The target is a plasmid recombination enzyme from Bacillota, possibly just one domain of it. The site spans several strands, neighboring helices and their loops.

Target sequence: MSYFFIIKMQKLKASEILEAQFHNQREGVSKTNPYIDKEKSHLNYDILNPQRIDYQEAVEKRIEKAILSKKKIRKDAVRLCEILISSEKDFFNKLSEKEIKRFFMKGLEFLQKRYGAENIIYATVHYDEKTPHMHVGFVPITEDFRLNANDIFTRLNLVMLQDDLLIHLNEAGFVLKRSVSGNREELAKMFF

Starting minibinder, 63 residues: DKKLLKKFKKFYKKDGDKYPNPLEAFEDFYDDFFFNSDDGAGFWFTLELILPSAILFFRLMRQ

Folding the sequences together gives this model.
């Protein structure tokens, strides 16, 4: 039996990074997400960071190191991209804790190779919501060392990301499928 | 999720009559919001809903 692969993306400007940090590292009280089970938050972990990090500081350090131009980066530039990787609840229910960790590790390995390991700031796995999922954050630095999310996430790149990551996970032994037709059917029900 | 739907409903009231159905309107709204809107920053996008090149090509041919 195959389960739907779930992948989501978010582009973040400088003003939005702190909220992402507070959410991902469970800093403070979230009134907008009542589904967080605070008794399970101790099960959360970050593959790259054994301790809490400061997202803005890490992003700024990476930009400073990678972007040699003295031109001022616009305040409204996208400075952090975040990819969420997950699947259905039943997919995870059939896996051991070890296999779930391996699933997220394989997802991170792919993203490190595709977008540059040096650009990835965090890989936070959440167990304290309905379904395990991983937030991977990275600075959108192009191969020619510019800060430009749209030049990295072209339409072709997003199609290839979805297909290639799915293949990578299937080759690692995880039986997953694309969910495109299912999502369209659910959207159609909302409008018809 | 809820914020995105509110923005779509606003878009649909303004431009919805340009589409044969609300699903196509939503798909174009979603695609444009991801690629072309400054307001799209800070929103989560389900990548499976981003228009494949073939669907986008057919819609351009209808123009």
């Amino acid at each position: 039996m195959s389960y739907f692969f779930i992948i989501k993306m978010q582009k973040l400007k400088a003003s939005e990074i702190l909220e992402a940090q507070f959410h991902n590292q469970r800093e403070g009280v979230s009134k907008t997400n009542p589904y967080i089970d605070k008794e399970k938050s101790h099960l959360n972990y970050d593959i790259l960071n054994p301790q809490r990090i400061d997202y803005q500081e890490a992003v700024e350090k990476r930009i400073e190191k990678a972007i040699l131009s003295k031109k001022k980066i616009r305040k409204d530039a996208v400075r952090l991209c975040e990819i969420l990787i997950s699947s259905e609840k039943d997919f995870f229910n059939k896996l051991s804790e070890k296999e779930i960790k391996r699933f997220f590790m394989k997802g991170l390995e792919f993203l490190q190779k595709r977008y540059g390991a040096e650009n990835i700031i965090y890989a936070t796995v959440h167990y304290d919501e309905k379904t395990p999922h991983m937030h991977v954050g990275f600075v959108p630095i192009t191969e020619d060392f510019r800060l430009n999310a749209n030049d990295i996430f072209t339409r072709l790149n997003l199609v290839m990301l979805q297909d290639d990551l799915l293949i990578h996970l299937n080759e690692a032994g995880f039986v997953l499928k694309r969910s495109v037709s299912g999502n369209r059917e659910e959207l159609a029900k909302m409008f018809f | 999720d809820k914020k995105l739907l509110k923005k779509f409903k606003k878009f649909y009231k303004k431009d919805g009559d340009k589409y044969p159905n609300p699903l196509e309107a939503f798909e174009d709204f979603y695609d444009d919001f991801f690629f072309n809107s400054d307001d799209g920053a800070g929103f989560w996008f389900t990548l499976e809903l981003i228009l494949p090149s073939a669907i986008l090509f057919f819609r351009l041919m209808r123009q």

All structures and binding changes here are computed, and none has been checked by experiment. The starting design, which has no reliable modelled position on the target, is the current lead as the rounds begin.

## Round 1

Q: Which way does affinity move with the binder mutations F34R and F43A?

A: Downward, in the prediction. The binder loses aromatic rings from helix 2 and a loop, but neither version is placed reliably, so contacts cannot explain the drop. Neither mutation is kept.

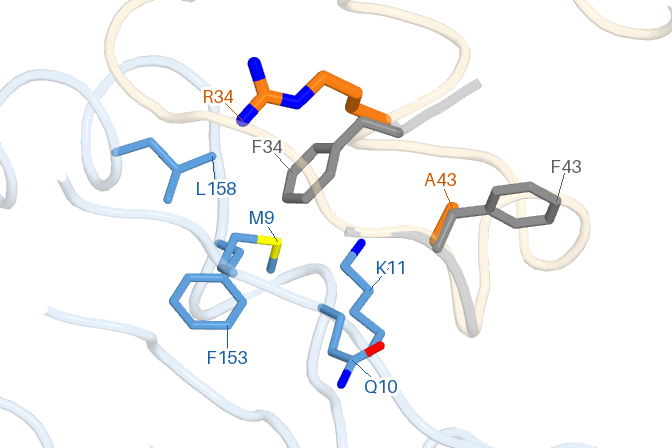
F34R and F43A near target Met9, Gln10, Lys11, Phe153 and Leu158, with old side chains gray, new ones orange and target residues blue. In every panel, a dashed line is a polar contact in that particular model; some don't hold up in repeat predictions, and the text doesn't count them.

## Round 2

Q: Should D31W with F45W and T46E be considered a gain-of-binding variant?

A: No, it is predicted to lose binding. Tryptophans enter helix 2 and the following loop, which also gains an acid. Placement remains uncertain and the cause unknown, and all three are discarded.

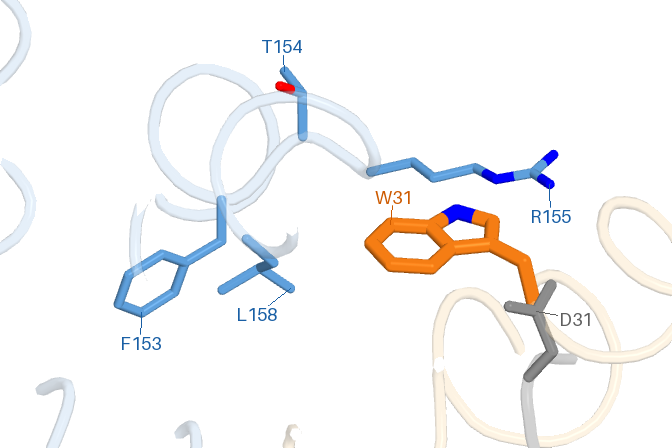
D31W near target Phe153, Thr154, Arg155 and Leu158.

## Round 3

Q: Do D28A and P52N leave binding unchanged?

A: No, predicted binding goes up, and the binder now docks in a defined way. Neither new residue consistently touches the target. Alanine may stabilize helix 2, or replacing proline may relax the loop at position 52, but their effects cannot be separated. Both enter the current lead.

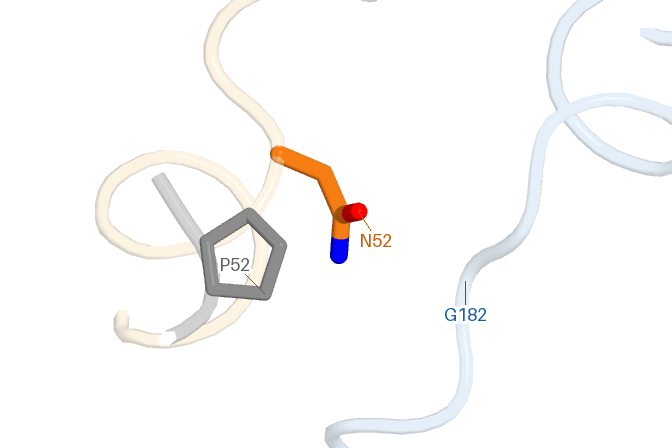
P52N near target Gly182, with the old binder laid onto the new pose.

## Round 4

Q: If we swap in F35R, does the binder hold onto the target any differently?

A: Yes, it is expected to hold on better. In helix 2, Phe35 rests against target Thr154, Arg155 and Leu158, whereas Arg35 makes backbone-mediated hydrogen bonds with target Asn150 and Phe153. The binder shifts: its Glu27 pairs with target Arg184 and its Phe34 meets target Lys11 and Phe153, while its Ser37 and Asp38 lose polar contacts. The gain may reflect this whole rearrangement. F35R is kept.

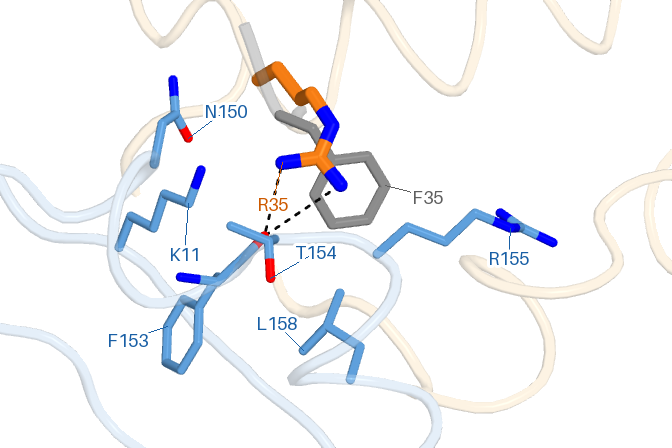
F35R among target Lys11, Asn150, Phe153, Thr154, Arg155 and Leu158.

## Round 5

Q: What effect do K13E and E24D have on affinity?

A: Computed affinity decreases. Binder position 13, in helix 1, makes no lasting contact either way. In helix 2, Glu24 only grazes target Arg184, while Asp24 forms a salt bridge with it, so the contacts do not explain the loss. The current lead stands.

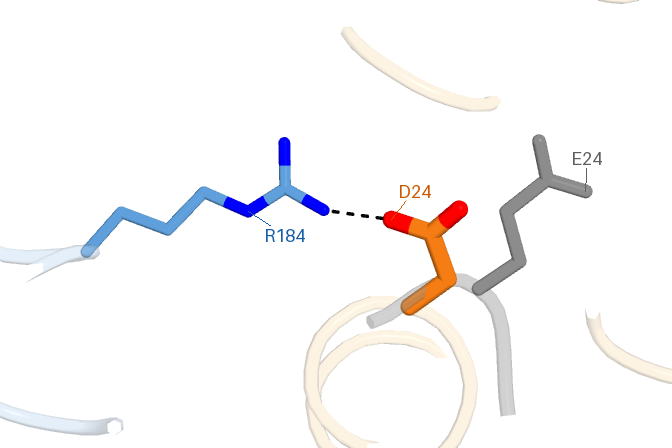
E24D beside target Arg184, with the old binder laid onto the new pose.

## Round 6

Q: Which direction does affinity take with Y30F and R35F?

A: Upward, as modelled, and both are carried forward. The restored Phe35 trades its predecessor's hydrogen bonds for packing against target Thr154, Arg155 and Leu158. Binder Ser37, Asp38 and Ala41 gain contacts with target Asn150, Val78 and Lys11, respectively, and Asp38 escapes the like charge of target Asp76, though some packing is lost elsewhere.

Only Y30F separates this design from that of round 3. Position 30, in helix 2, has no stable target contact, so its apparent benefit is probably indirect.

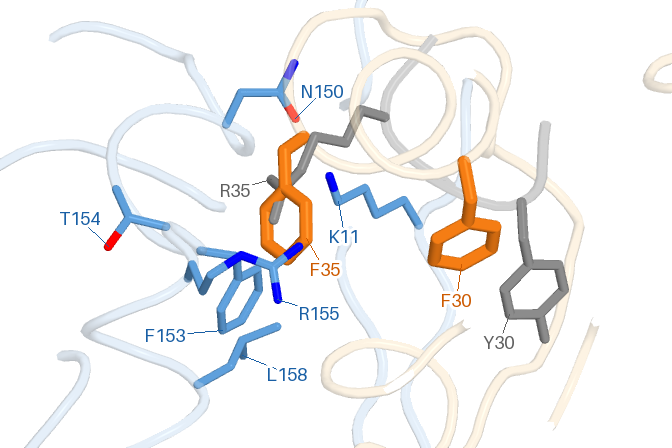
R35F and Y30F with target Lys11, Asn150, Phe153, Thr154, Arg155 and Leu158.

## Round 7

Q: Does T46V count as a gain-of-binding mutation?

A: No, predicted binding falls sharply. Binder loop residue Thr46 lies against target Lys8, and with valine the binder has no dependable placement. The two side chains are similar in shape, which suggests that the hydroxyl matters, perhaps for the loop's conformation. Thr46 stays.

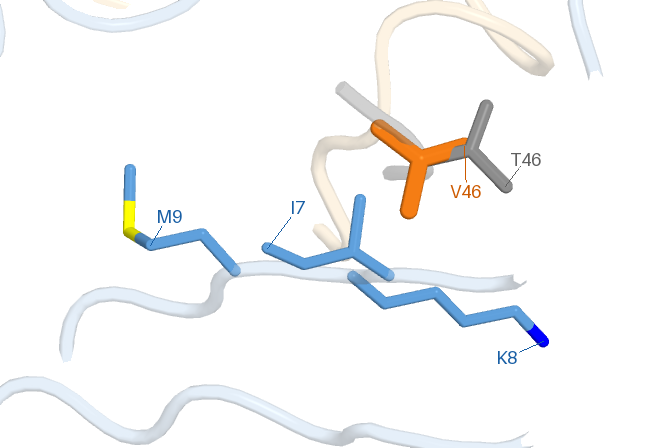
T46V beside target Ile7, Lys8 and Met9.

## Round 8

Q: Does D17E leave binding unchanged?

A: Yes, it is computed to be about the same. This helix 1 position keeps its charge, and neither acid engages the target. Elsewhere, one contact forms and another breaks. The current lead retains Asp17.

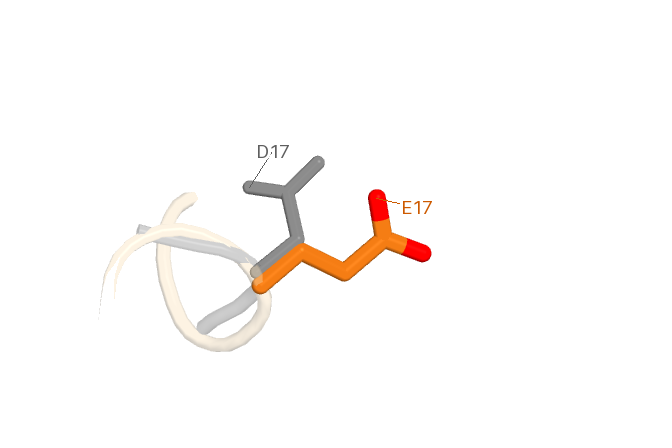
D17E, with no target residue close enough to draw.

## Round 9

Q: With L47I swapped in, does the binder grip any differently?

A: Not really, according to the prediction. At this helix 3 position, both residues form a backbone-to-backbone hydrogen bond with target Ile7 and nestle among its side chain and target Leu158, Leu161 and Gln162. This mostly hydrophobic pocket seems to accept either isomer. Leu47 is retained.

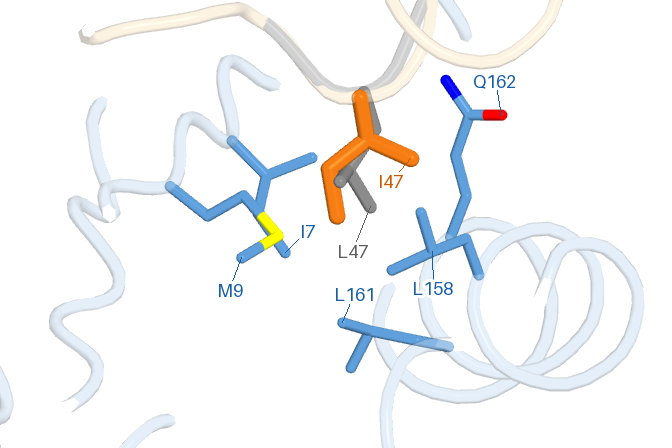
L47I among target Ile7, Met9, Leu158, Leu161 and Gln162.

## Round 10

Q: How does W44D affect affinity for the target?

A: Predicted affinity decreases greatly. Binder loop residue Trp44 covers target Lys8, Met9, Gln10, Glu82 and Leu84 and hydrogen-bonds to Gln10. Aspartate merely brushes the first three. It is probably too small to cover this strand surface, and its charge may be unwelcome near Glu82. Trp44 stays.

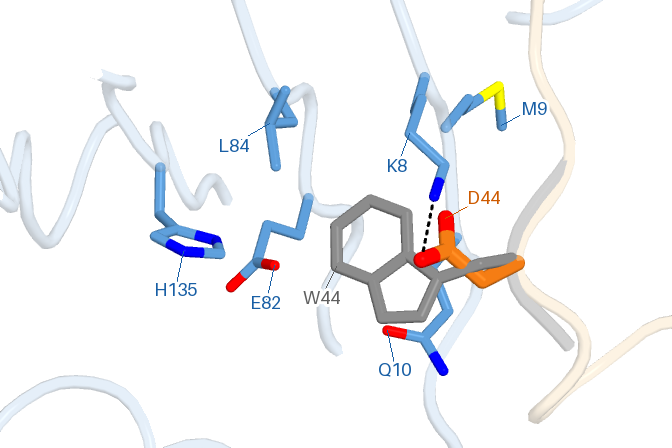
W44D against target Lys8, Met9, Gln10, Glu82, Leu84 and His135.

## Round 11

Q: Which way does L47Y move affinity?

A: Steeply downward, in the model. Tyrosine reaches target Val159, Gln162 and Asp163 but gives up leucine's backbone bond to Ile7 and its packing with Ile7, Leu158 and Leu161. Binder Phe34 also loses packing. The ring is likely too bulky for the pocket, and the mutation is dropped.

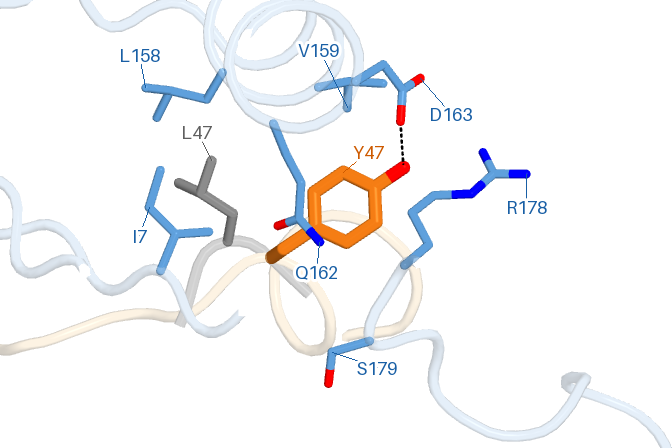
L47Y with target Ile7, Leu158, Val159, Gln162 and Asp163.

## Round 12

Q: Is L47T with S53P and I55P a gain-of-binding variant?

A: No, it is expected to lose binding. Thr47 keeps the contacts with target Ile7 and hydrogen-bonds to target Gln162, but no longer reaches Leu158 or Leu161. In helix 4, position 53 remains without contacts, and Pro55 loses isoleucine's contact with target Ser181. An underfilled pocket or a helix distorted by prolines could be responsible. None is adopted.

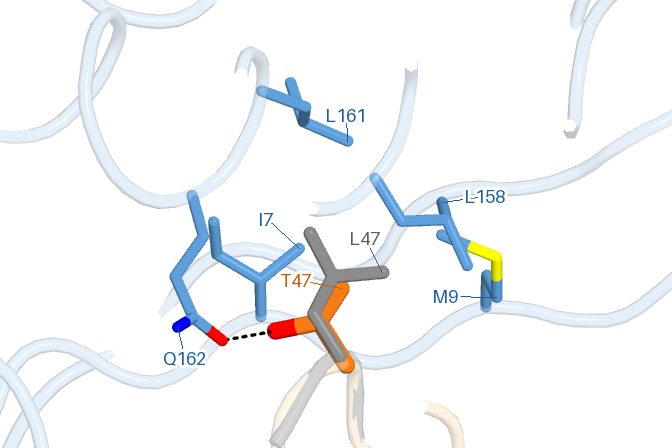
L47T among target Ile7, Met9, Leu158, Leu161 and Gln162.

## Round 13

Q: Do F43T and E48L leave binding as it was?

A: No, modelled binding goes down. Binder loop position 43 touches the target only lightly in either form. In helix 3, Leu48 exchanges glutamate's hydrogen bonds to target Ser181 for packing against Ser179 and Val180. Binder Gly42 and Trp44 also lose hydrogen bonds to target Gln10, suggesting a loosened loop. Either mutation could be the cause, and neither is kept.

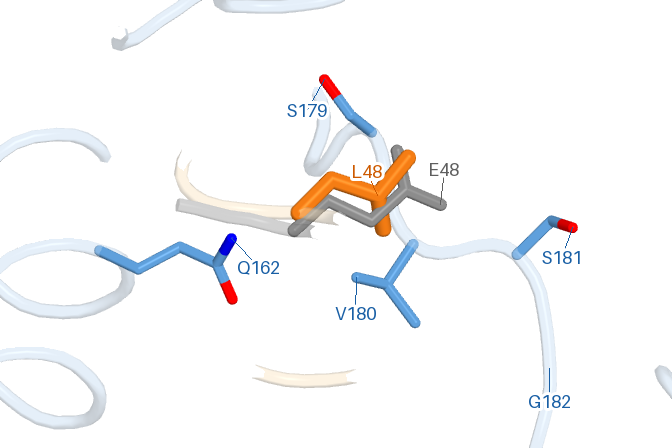
E48L near target Gln162 and Ser179 through Gly182.

## Round 14

Q: If we swap in E48K, does the binder's hold change?

A: Yes, it is predicted to lose much of its hold. Binder Glu48 hydrogen-bonds to target Ser181, while the lysine variant cannot be placed with confidence. Lysine cannot accept those bonds and might be repelled by target Arg155. The current lead stands.

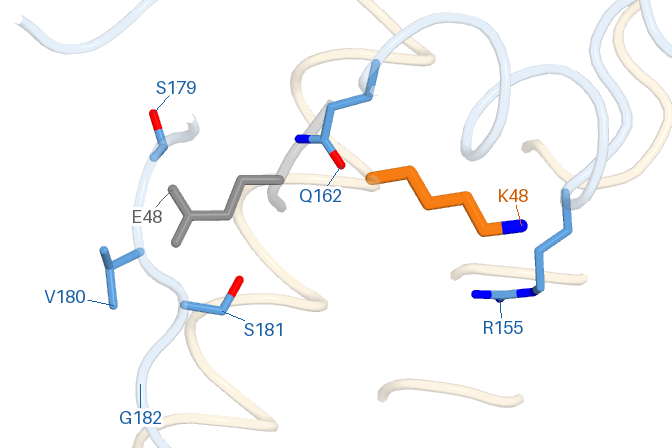
E48K laid onto the earlier design's pose, near target Arg155, Gln162 and Ser179 through Gly182.

## Round 15

Q: What is the effect of K13E, E24D and L49E on affinity?

A: Predicted affinity increases, and all three are kept. Asp24 again turns a glancing contact with target Arg184 into a salt bridge, while binder positions 13 and 49 make no persistent contact before or after. Binder Leu51 and Arg62 gain packing against target Gln162 and Phe191, respectively, and Glu48 lets go of target Ser181, so those bonds appear dispensable.

The contrast with round 5 points to L49E in helix 3, but positions 30 and 35 have also changed since then, leaving the credit uncertain.

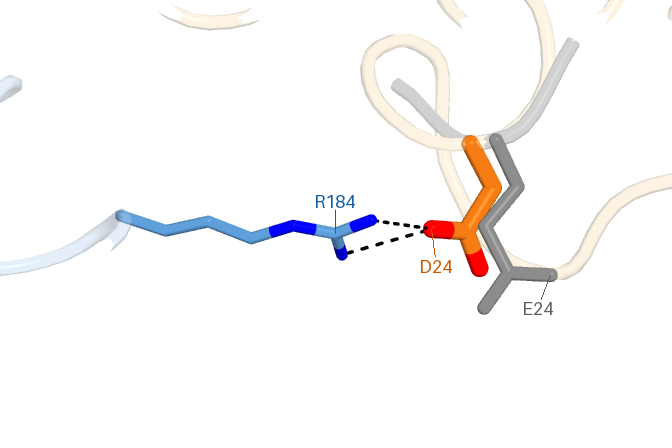
E24D beside target Arg184.

## The best design

Round 15 gives the best design, predicted to bind far better than the start. It carries K13E, E24D, D28A, Y30F, L49E and P52N.

Final sequence: DKKLLKKFKKFYEKDGDKYPNPLDAFEAFFDDFFFNSDDGAGFWFTLEEILNSAILFFRLMRQ

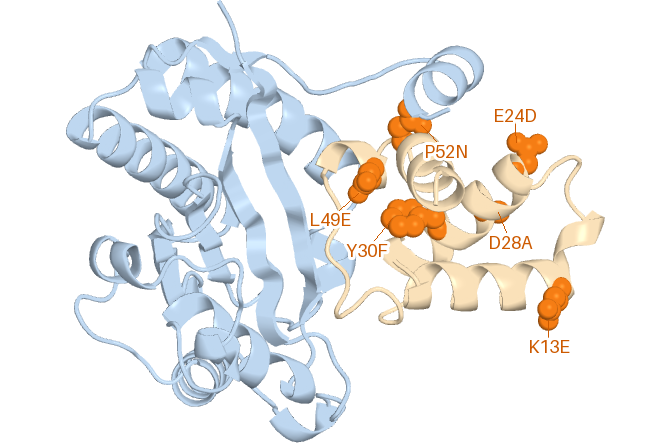
The final complex, with the target pale blue, the binder pale orange and side chains that differ from the start as orange spheres.

## What this target wants

The predictions favor a binder whose backbone, at Gly42, Phe45 and Leu47, pairs with the target strand at Lys11, Met9 and Ile7. Along this stretch they prefer a broad tryptophan at 44, threonine at 46, leucine or isoleucine at 47 and glutamate at 48.

Around it, the modelled interface uses hydrophobic Phe34, Phe35 and Leu51 against target Leu158, and Ile55 and Phe58 against target Leu187. Binder acids meet target arginines: Asp24 and Glu27 with Arg184, Asp31 with Arg155, and Asp38 with Arg74. Most of these surrounding positions are not tested alone, and position 35 also accommodates arginine.

The predictions most strongly disfavor aspartate at 44, valine at 46, tyrosine at 47 and lysine at 48. They favor preserving that stretch and seeking gains around it, including at positions that do not touch the target.